# Fitting a minibinder to GDP-mannose pyrophosphatase

The surface covered by this binder was a patchwork of helix, strand and loop, with hydrophobic side chains set among many charged ones. It belonged to a GDP-mannose pyrophosphatase from unclassified Planctomycetota, whose sequence here may represent a single domain.

Target: MKVIIKDLKREYDGFFKVDKAVLQHEKFDGSMSREIDRLNLDRGNTVAVILYNKTNNSVVLVKQFRYPAYVDDGPGWLIECVAGIKDNGEVSVARKEVMEETSYKIDKLKYLTRFYPSPGGCSERISIYLAYVEAEVKTKKEKYFGTGNEDIQVIEITLARAFEMIKSGEICDGKTIIGLFHLRDELEKR

Starting 65-residue minibinder: MTKEELRALSPKQKKAFAKYLYQRLDDIYEIVYRGRRYGTLSEEEIDALDEIAHELFKIIDVLEE

A model of the two together, with the target as the first chain:
């Protein structure tokens, strides 16, 4: 199906970027739409990693403050898988973010999924990978200190507990929920 | 290349080669993504690509020791 971009303009250029397109697209009846305006929030793309400890049947997650999750009496602090913004590539970002946030070194990845978290307004795609971690490789524990304004707590919980927390809403981050269900599917293949 | 040959590279050569290998890993995972999306790869073929990616990780680990 055809799309014609008539104009593209950056309307806001800060940490987040907002673009406005003037476009026409083919409709399902084969006709072309009128010229329409569409906004895109361009915040780049995310790489996320589900860290699975096979020895303990557990996942390593992080807890941190998210201002958008605080808005309108939201919980603010979310439990999430490790993630970072893709800037040069996915694998190098995945290794960097896992090391910086949890002190785990990952030495292989398995691709799980890629999706649009909010395509109604945002072009972001999230890629989720699986990495295995082992107890004897882990050297730093418990409390991850913040550097500067960062404040990240490392949490290791059993897979069963993680699914209880999804059910209760204690885990309510979308990429983490999707990643945990994909992990369960991967483990059932074995 | 052997692990000894990798370790003998200069720091600049190690960094350049690691960067090249990270790019190849990104390419492999893009192939996996497209293979699933368009139904052009079986799960066995995807598992084989994951094993190749694991071999590249091993080389990067030596370069970044």
């Amino acid at each position: 199906m055809k799309v014609i971009i008539k104009d593209l303009k950056r309307e806001y250029d800060g940490f987040f970027k907002v673009d406005k397109a003037v476009l026409q697209h083919e409709k399902f009846d084969g006709s072309m739409s009128r010229e329409i305006d569409r906004l895109n929030l361009d915040r780049g793309n995310t790489v996320a990693v589900i860290l699975y400890n096979k020895t303990n049947n557990s996942v390593v997650l992080v807890k941190q403050f998210r201002y958008p999750a605080y808005v309108d009496d939201g919980p603010g602090w979310l439990i999430e898988c490790v993630a970072g913004i893709k800037d040069n590539g996915e694998v190098s970002v995945a290794r960097k973010e896992v090391m910086e946030e949890t002190s785990y070194k990952i030495d292989k990845l398995k691709y799980l999924t890629r999706f649009y978290p909010s395509p109604g307004g945002c072009s972001e795609r999230i890629s989720i990978y699986l990495a295995y971690v082992e107890a004897e490789v882990k050297t730093k524990k418990e409390k991850y200190f913040g550097t500067g304004n960062e404040d990240i707590q490392v949490i290791e919980i059993t897979l069963a507990r993680a699914f209880e927390m999804i059910k209760s809403g204690e885990i309510c981050d979308g990429k983490t929920i999707i990643g945990l269900f994909h992990l369960r599917d991967e483990l059932e293949k074995r | 290349m052997t692990k000894e040959e990798l370790r003998a590279l200069s720091p600049k050569q190690k960094k350049a080669f690691a960067k090249y290998l990270y790019q190849r890993l990104d390419d492999i995972y893009e192939i996996v993504y497209r293979g699933r999306r368009y139904g052009t790869l079986s799960e066995e073929e995807i598992d084989a690509l994951d094993e190749i990616a694991h071999e590249l990780f091993k080389i990067i680990d030596v370069l970044e020791e």

The binder's second helix lay against target Val91, Leu109, Tyr111 and Arg114. Its third helix faced a largely positive stretch that included target Arg95, Lys105, Lys108 and Lys110.

All structures and binding effects were computed, not measured. Each round applied one or more swaps to the reference, meaning the best design so far, and was judged against it.

## Round 1: Leu25→Ala

Given Leu25→Ala, predicted binding stayed level, and the reference was kept. Binder Leu25, in the second helix, had rested on target Val91, and the smaller alanine still reached it. Elsewhere, the salt bridge from binder Asp50 to target Lys110 disappeared. A long side chain at position 25 appeared dispensable.

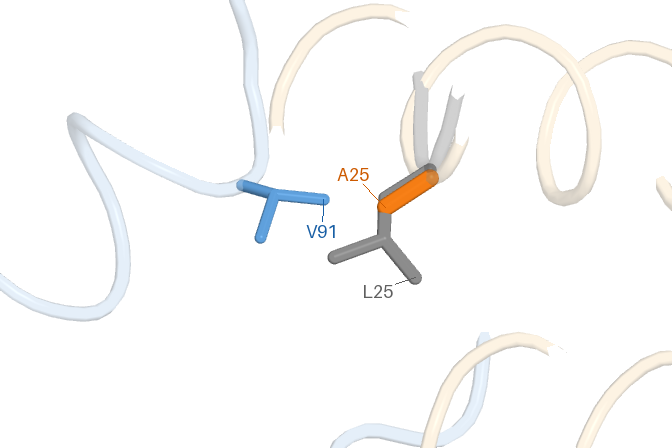
Leu25→Ala beside target Val91, with the old side chain gray, the new one orange and target residues blue. Dashes in these pictures mark polar contacts in a single prediction; the description keeps to bonds found in a majority of the models.

## Round 2: Leu25→Ala + Phe57→Met

With Leu25→Ala + Phe57→Met, the modelled association seemed to hold, leaving the reference unchanged. Ala25 now only grazed target Val91. In the third helix, Phe57 had lain against target Val91, Arg95, Asp107, Lys108 and Leu109. Methionine let go of Asp107 and Lys108, while binder Arg36 and Glu51 gained salt bridges to target Glu186 and Lys108. A flexible nonpolar chain could apparently stand in for the ring.

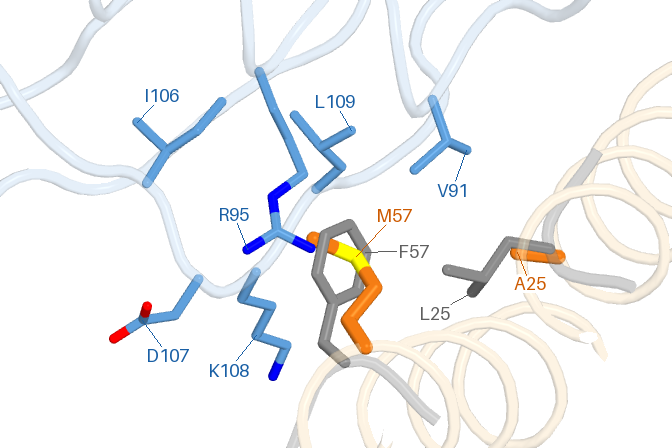
Phe57→Met + Leu25→Ala with target Val91, Arg95 and Ile106 through Leu109.

## Round 3: Asp50→Ala + Ile60→Val

For Asp50→Ala + Ile60→Val, binding was expected to fall far below the reference. Both positions lay in the third helix, where Asp50 had paired with target Lys110 and Ile60 had only brushed target Arg95. The variant could not be placed reliably on the target. Losing the acid was a plausible cause, although neither swap was tested alone.

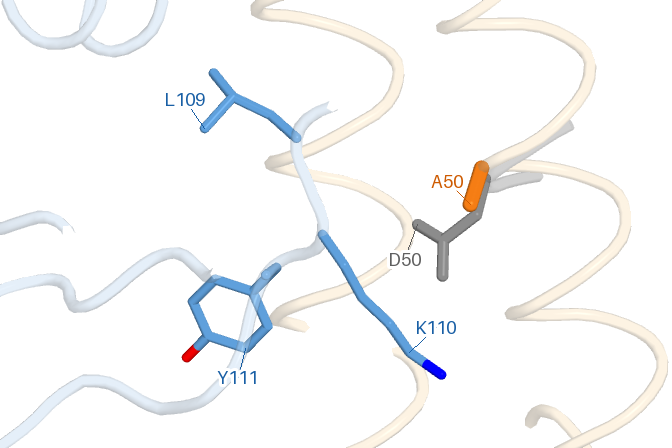
Asp50→Ala near target Leu109, Lys110 and Tyr111.

## Round 4: Phe57→Asn + Asp61→Glu + Glu64→Gln

Predicted binding by the Phe57→Asn + Asp61→Glu + Glu64→Gln variant trailed the reference badly, and its position was uncertain. A small polar group replaced Phe57, the acid bridging target Arg95 and Lys105 grew longer, and Glu64 lost the charge that had paired with Arg95. Any of these third-helix changes could have been responsible.

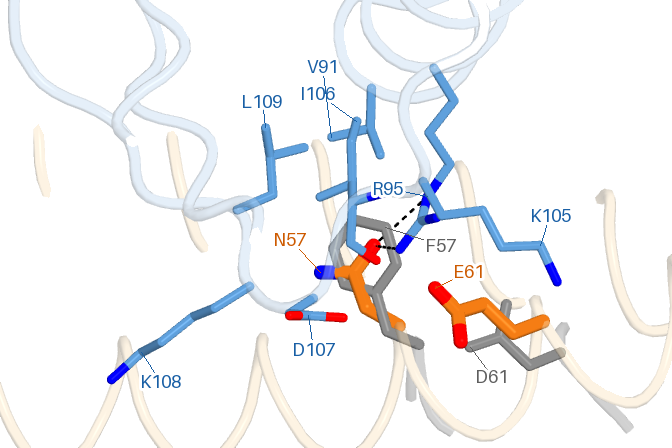
Phe57→Asn + Asp61→Glu around target Val91, Arg95, Lys105 and Asp107.

## Round 5: Asp26→Gln + Tyr29→Glu + Phe57→Met

Given Asp26→Gln + Tyr29→Glu + Phe57→Met, computed binding dropped steeply, and no dependable arrangement emerged. In the second helix, Asp26 had hydrogen-bonded to the backbone of target Glu90 and Val91. Tyr29 had nestled against target Val91, Leu109, Tyr111 and Tyr129 and bonded to the Leu109 backbone. Since Met57 was tolerated in round 2, suspicion fell on the other two swaps.

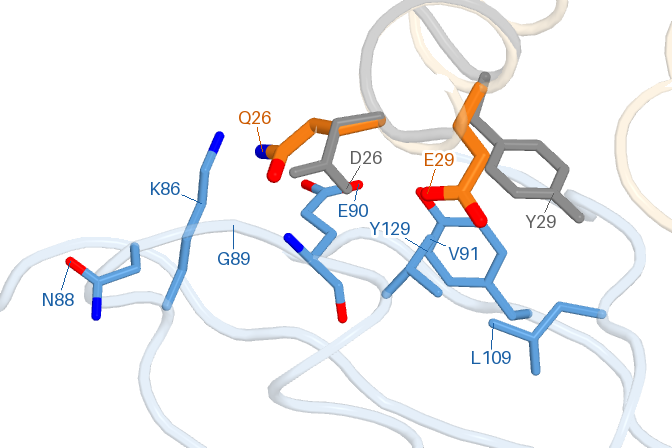
Tyr29→Glu + Asp26→Gln, laid onto the earlier design's pose, near target Gly89, Glu90, Val91, Leu109 and Tyr129.

## Round 6: His54→Leu

With His54→Leu, the predicted association seemed to deteriorate. Binder His54, in the third helix, had leaned on target Lys108, and the leucine variant found no well-defined placement. Histidine's flat, polar ring may have suited this charged loop better than a purely hydrocarbon side chain.

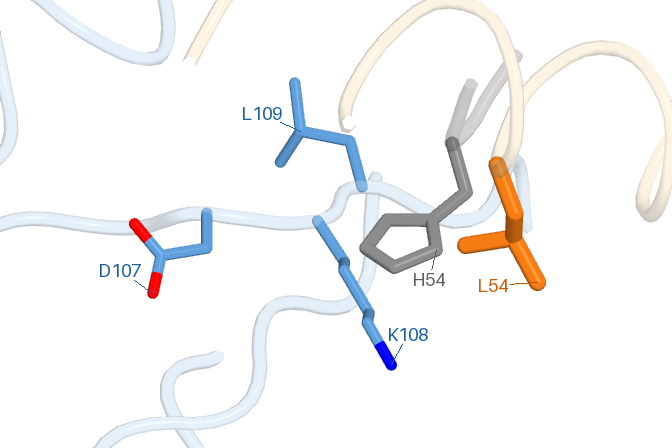
His54→Leu beside target Asp107, Lys108 and Leu109.

## Round 7: Asp47→Ser + Asp50→Val

Once Asp47→Ser + Asp50→Val was introduced, binding was expected to decrease sharply, and the binder's placement became unclear. Binder Asp47 had only skimmed target Lys110, whereas Asp50 had formed a salt bridge with it. As in round 3, removing negative charge near this lysine was the likely problem, though the swaps were not separated.

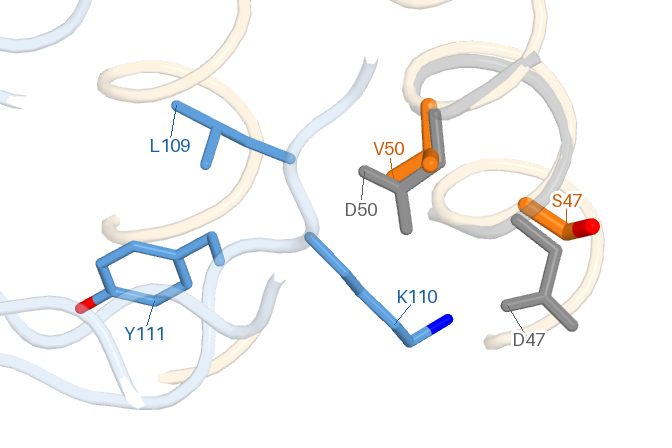
Asp50→Val + Asp47→Ser, overlaid on the earlier design's pose, by target Leu109, Lys110 and Tyr111.

## Round 8: Tyr29→Lys

Modelled binding by the Tyr29→Lys variant lagged far behind the reference, with no trustworthy placement. This lone swap isolated the importance of binder Tyr29. Lysine probably could not replace the ring's broad contact with target Val91, Leu109, Tyr111 and Tyr129, and it brought a charge into a largely hydrophobic patch.

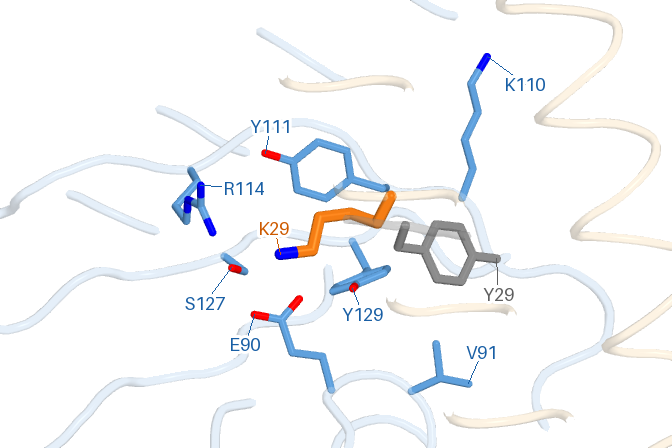
Tyr29→Lys with target Val91, Tyr111, Arg114 and Tyr129.

## Round 9: Asp50→Glu + Phe57→Ile

Given Asp50→Glu + Phe57→Ile, predicted binding rose, and the variant became the reference. Binder Glu50 kept the salt bridge to target Lys110, also packed against that lysine, and added a hydrogen bond to the backbone of target Tyr111. Ile57 retained only target Asp107 from the phenylalanine's partners, and binder His54 now touched Asp107 too. Glutamate's extra reach offered an appealing explanation, but the credit belonged to the pair.

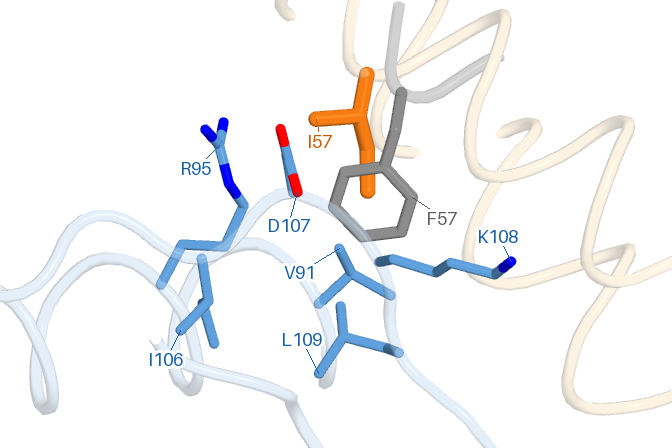
Phe57→Ile among target Val91, Arg95 and Ile106 through Leu109.

## Round 10: Tyr29→Arg + Arg36→Asn + Glu50→Leu

With Tyr29→Arg + Arg36→Asn + Glu50→Leu, the computed association seemed to deteriorate greatly, and the complex was poorly defined. The swaps put a charge in place of Tyr29, shortened Arg36 where it met target Tyr111, and removed the acid facing target Lys110. The changes at 29 and 50 echoed earlier losses, but their shares could not be assigned.

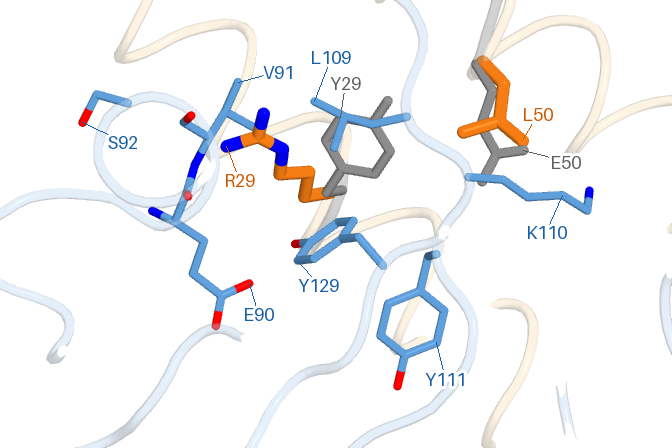
Tyr29→Arg + Glu50→Leu, superimposed on the earlier design's pose, with target Val91, Leu109, Lys110, Tyr111 and Tyr129.

## Round 11: Arg36→Ile

For Arg36→Ile, binding was expected to increase, and this variant took over as the reference. Binder Arg36, in the second helix, had touched target Tyr111 and bonded to its backbone, but sat close to the like-charged Lys110. Isoleucine kept the packing while shedding both the bond and the charge, and binder Glu43 regained a salt bridge to target Lys189. Relief from repulsion plausibly outweighed the lost hydrogen bond.

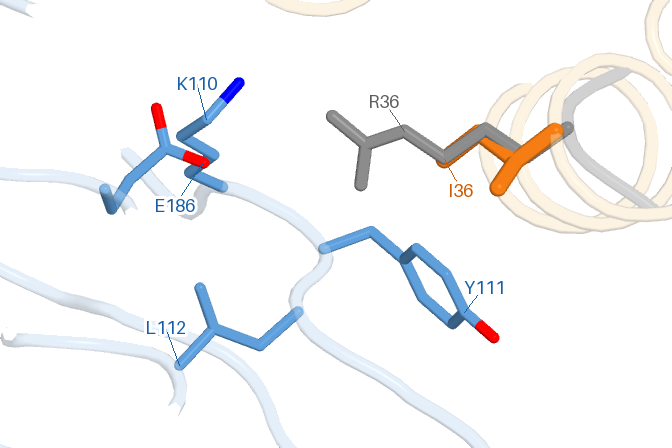
Arg36→Ile near target Lys110, Tyr111, Leu112 and Glu186.

## Round 12: Tyr29→Asp + Glu51→Leu + Ile57→Met

Predicted binding by the Tyr29→Asp + Glu51→Leu + Ile57→Met variant fell well short of the reference, and its docking was unresolved. The binder gave up the Tyr29 ring and the acid at 51 that had paired with target Lys108, and it altered the side chain against target Asp107. The result again fitted a dislike of charge at 29, without isolating it.

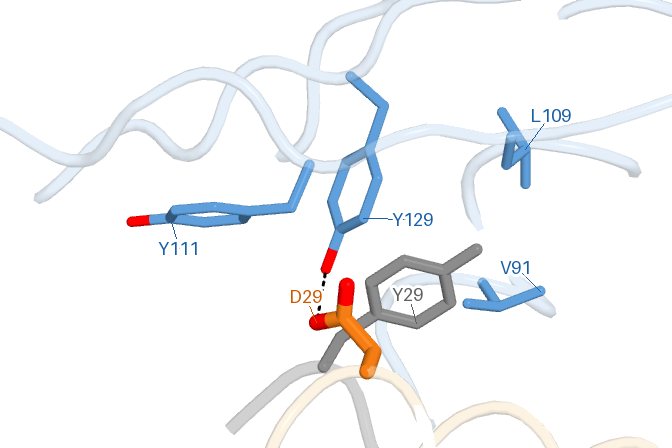
Tyr29→Asp facing target Val91, Leu109, Tyr111 and Tyr129.

## Round 13: Glu50→Tyr

Given Glu50→Tyr, modelled binding dropped. Tyrosine preserved the packing on target Lys110 and the hydrogen bond to the Tyr111 backbone, but could not form the salt bridge. Binder His54 gained a bond to the target Leu109 backbone, while binder Tyr29 and Val32 slipped off Tyr111 and Glu43 parted from Lys189. The charge at 50 therefore seemed to matter, though added bulk may also have shifted the fit.

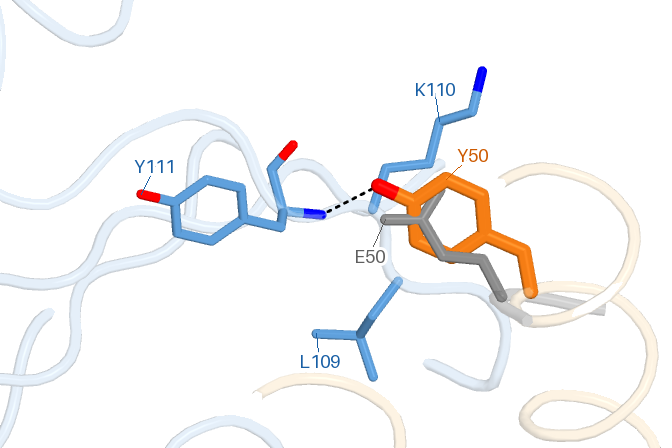
Glu50→Tyr alongside target Leu109, Lys110 and Tyr111.

## Round 14: Asp61→Phe

With Asp61→Phe, the predicted association seemed to weaken severely. Binder Asp61 had formed salt bridges with target Arg95 and Lys105, despite lying near the like-charged Asp107. Phenylalanine packed against all of these and Ile106, and binder Glu64 picked up Arg95, but the Glu51–Lys108 and Tyr29–Tyr111 contacts vanished. Wider packing apparently made a poor substitute for charge pairing here.

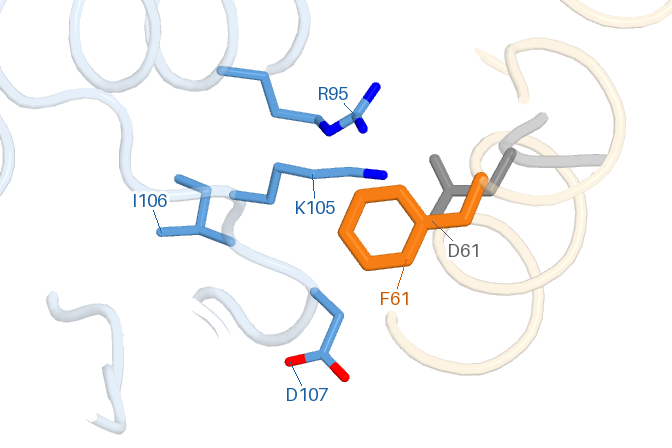
Asp61→Phe against target Arg95, Lys105, Ile106 and Asp107.

## Round 15: Glu43→Asp

Once Glu43→Asp was made, binding was expected to stay level, so the reference stood. Binder Glu43, in the third helix, had reached target Lys189, whereas the shorter aspartate made no lasting contact. This salt bridge seemed to add little, as is common for exposed pairs that compete with water.

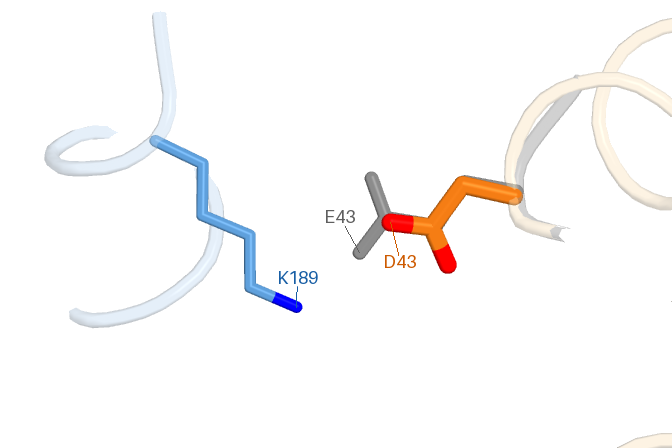
Glu43→Asp near target Lys189.

## Round 16: Leu25→Ala + Tyr33→Arg + Ile52→Gln

Predicted binding by the Leu25→Ala + Tyr33→Arg + Ile52→Gln variant surpassed the reference, which it replaced. Ala25 kept only a faint touch on target Val91. In the second helix, Arg33 packed on target Tyr111 and Arg114 as tyrosine had, despite sharing the charge of Arg114. Position 52, in the third helix, had no persistent target contact before or after. Binder Ile57 gained Val91, and Tyr29 lost Tyr111. These contacts did not clearly explain the gain, and no single swap could claim it.

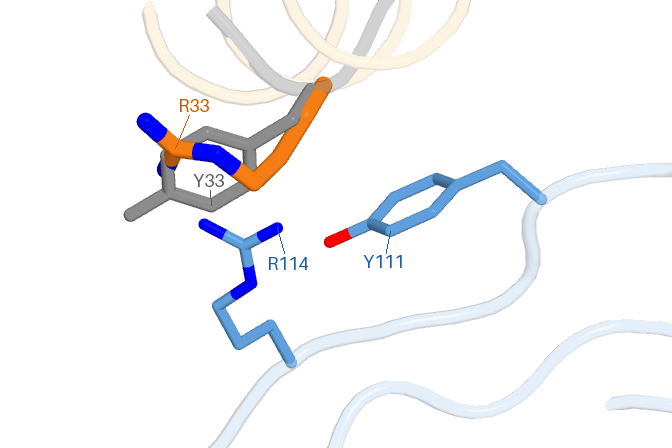
Tyr33→Arg beside target Tyr111 and Arg114.

## The best design

The round 16 variant was the best overall, with a confidently modelled interface and predicted binding far better than at the start. It carried Leu25→Ala + Tyr33→Arg + Arg36→Ile + Asp50→Glu + Ile52→Gln + Phe57→Ile.

Final sequence: MTKEELRALSPKQKKAFAKYLYQRADDIYEIVRRGIRYGTLSEEEIDALEEQAHELIKIIDVLEE

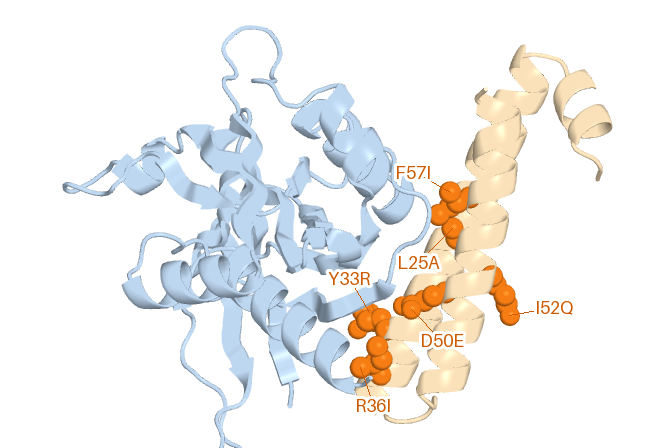
The whole final complex, with the target pale blue, the binder pale orange and side chains changed from the start as orange spheres.

## What this target wanted from a binder

The predictions favored a hydrophobic anchor flanked by acids. On the binder's second helix, Tyr29 supplied the anchor against target Val91, Leu109 and Tyr129, and isoleucine was preferred to arginine at 36, beside Tyr111. Binder Tyr22, Asp26, Glu30 and Val32 also held contacts, but none was tested alone.

On the third helix, the predictions favored glutamate at 50 for target Lys110, aspartate at 61 for Arg95 and Lys105, and histidine at 54 by Asp107 and Lys108. Position 57 accepted several nonpolar side chains, while 25 and 43 tolerated shorter ones.

The changes to avoid, by these predictions, were a charge at 29, leucine at 54, and removal of the acid at 50 or 61, even for a ring that packed against the same target residues.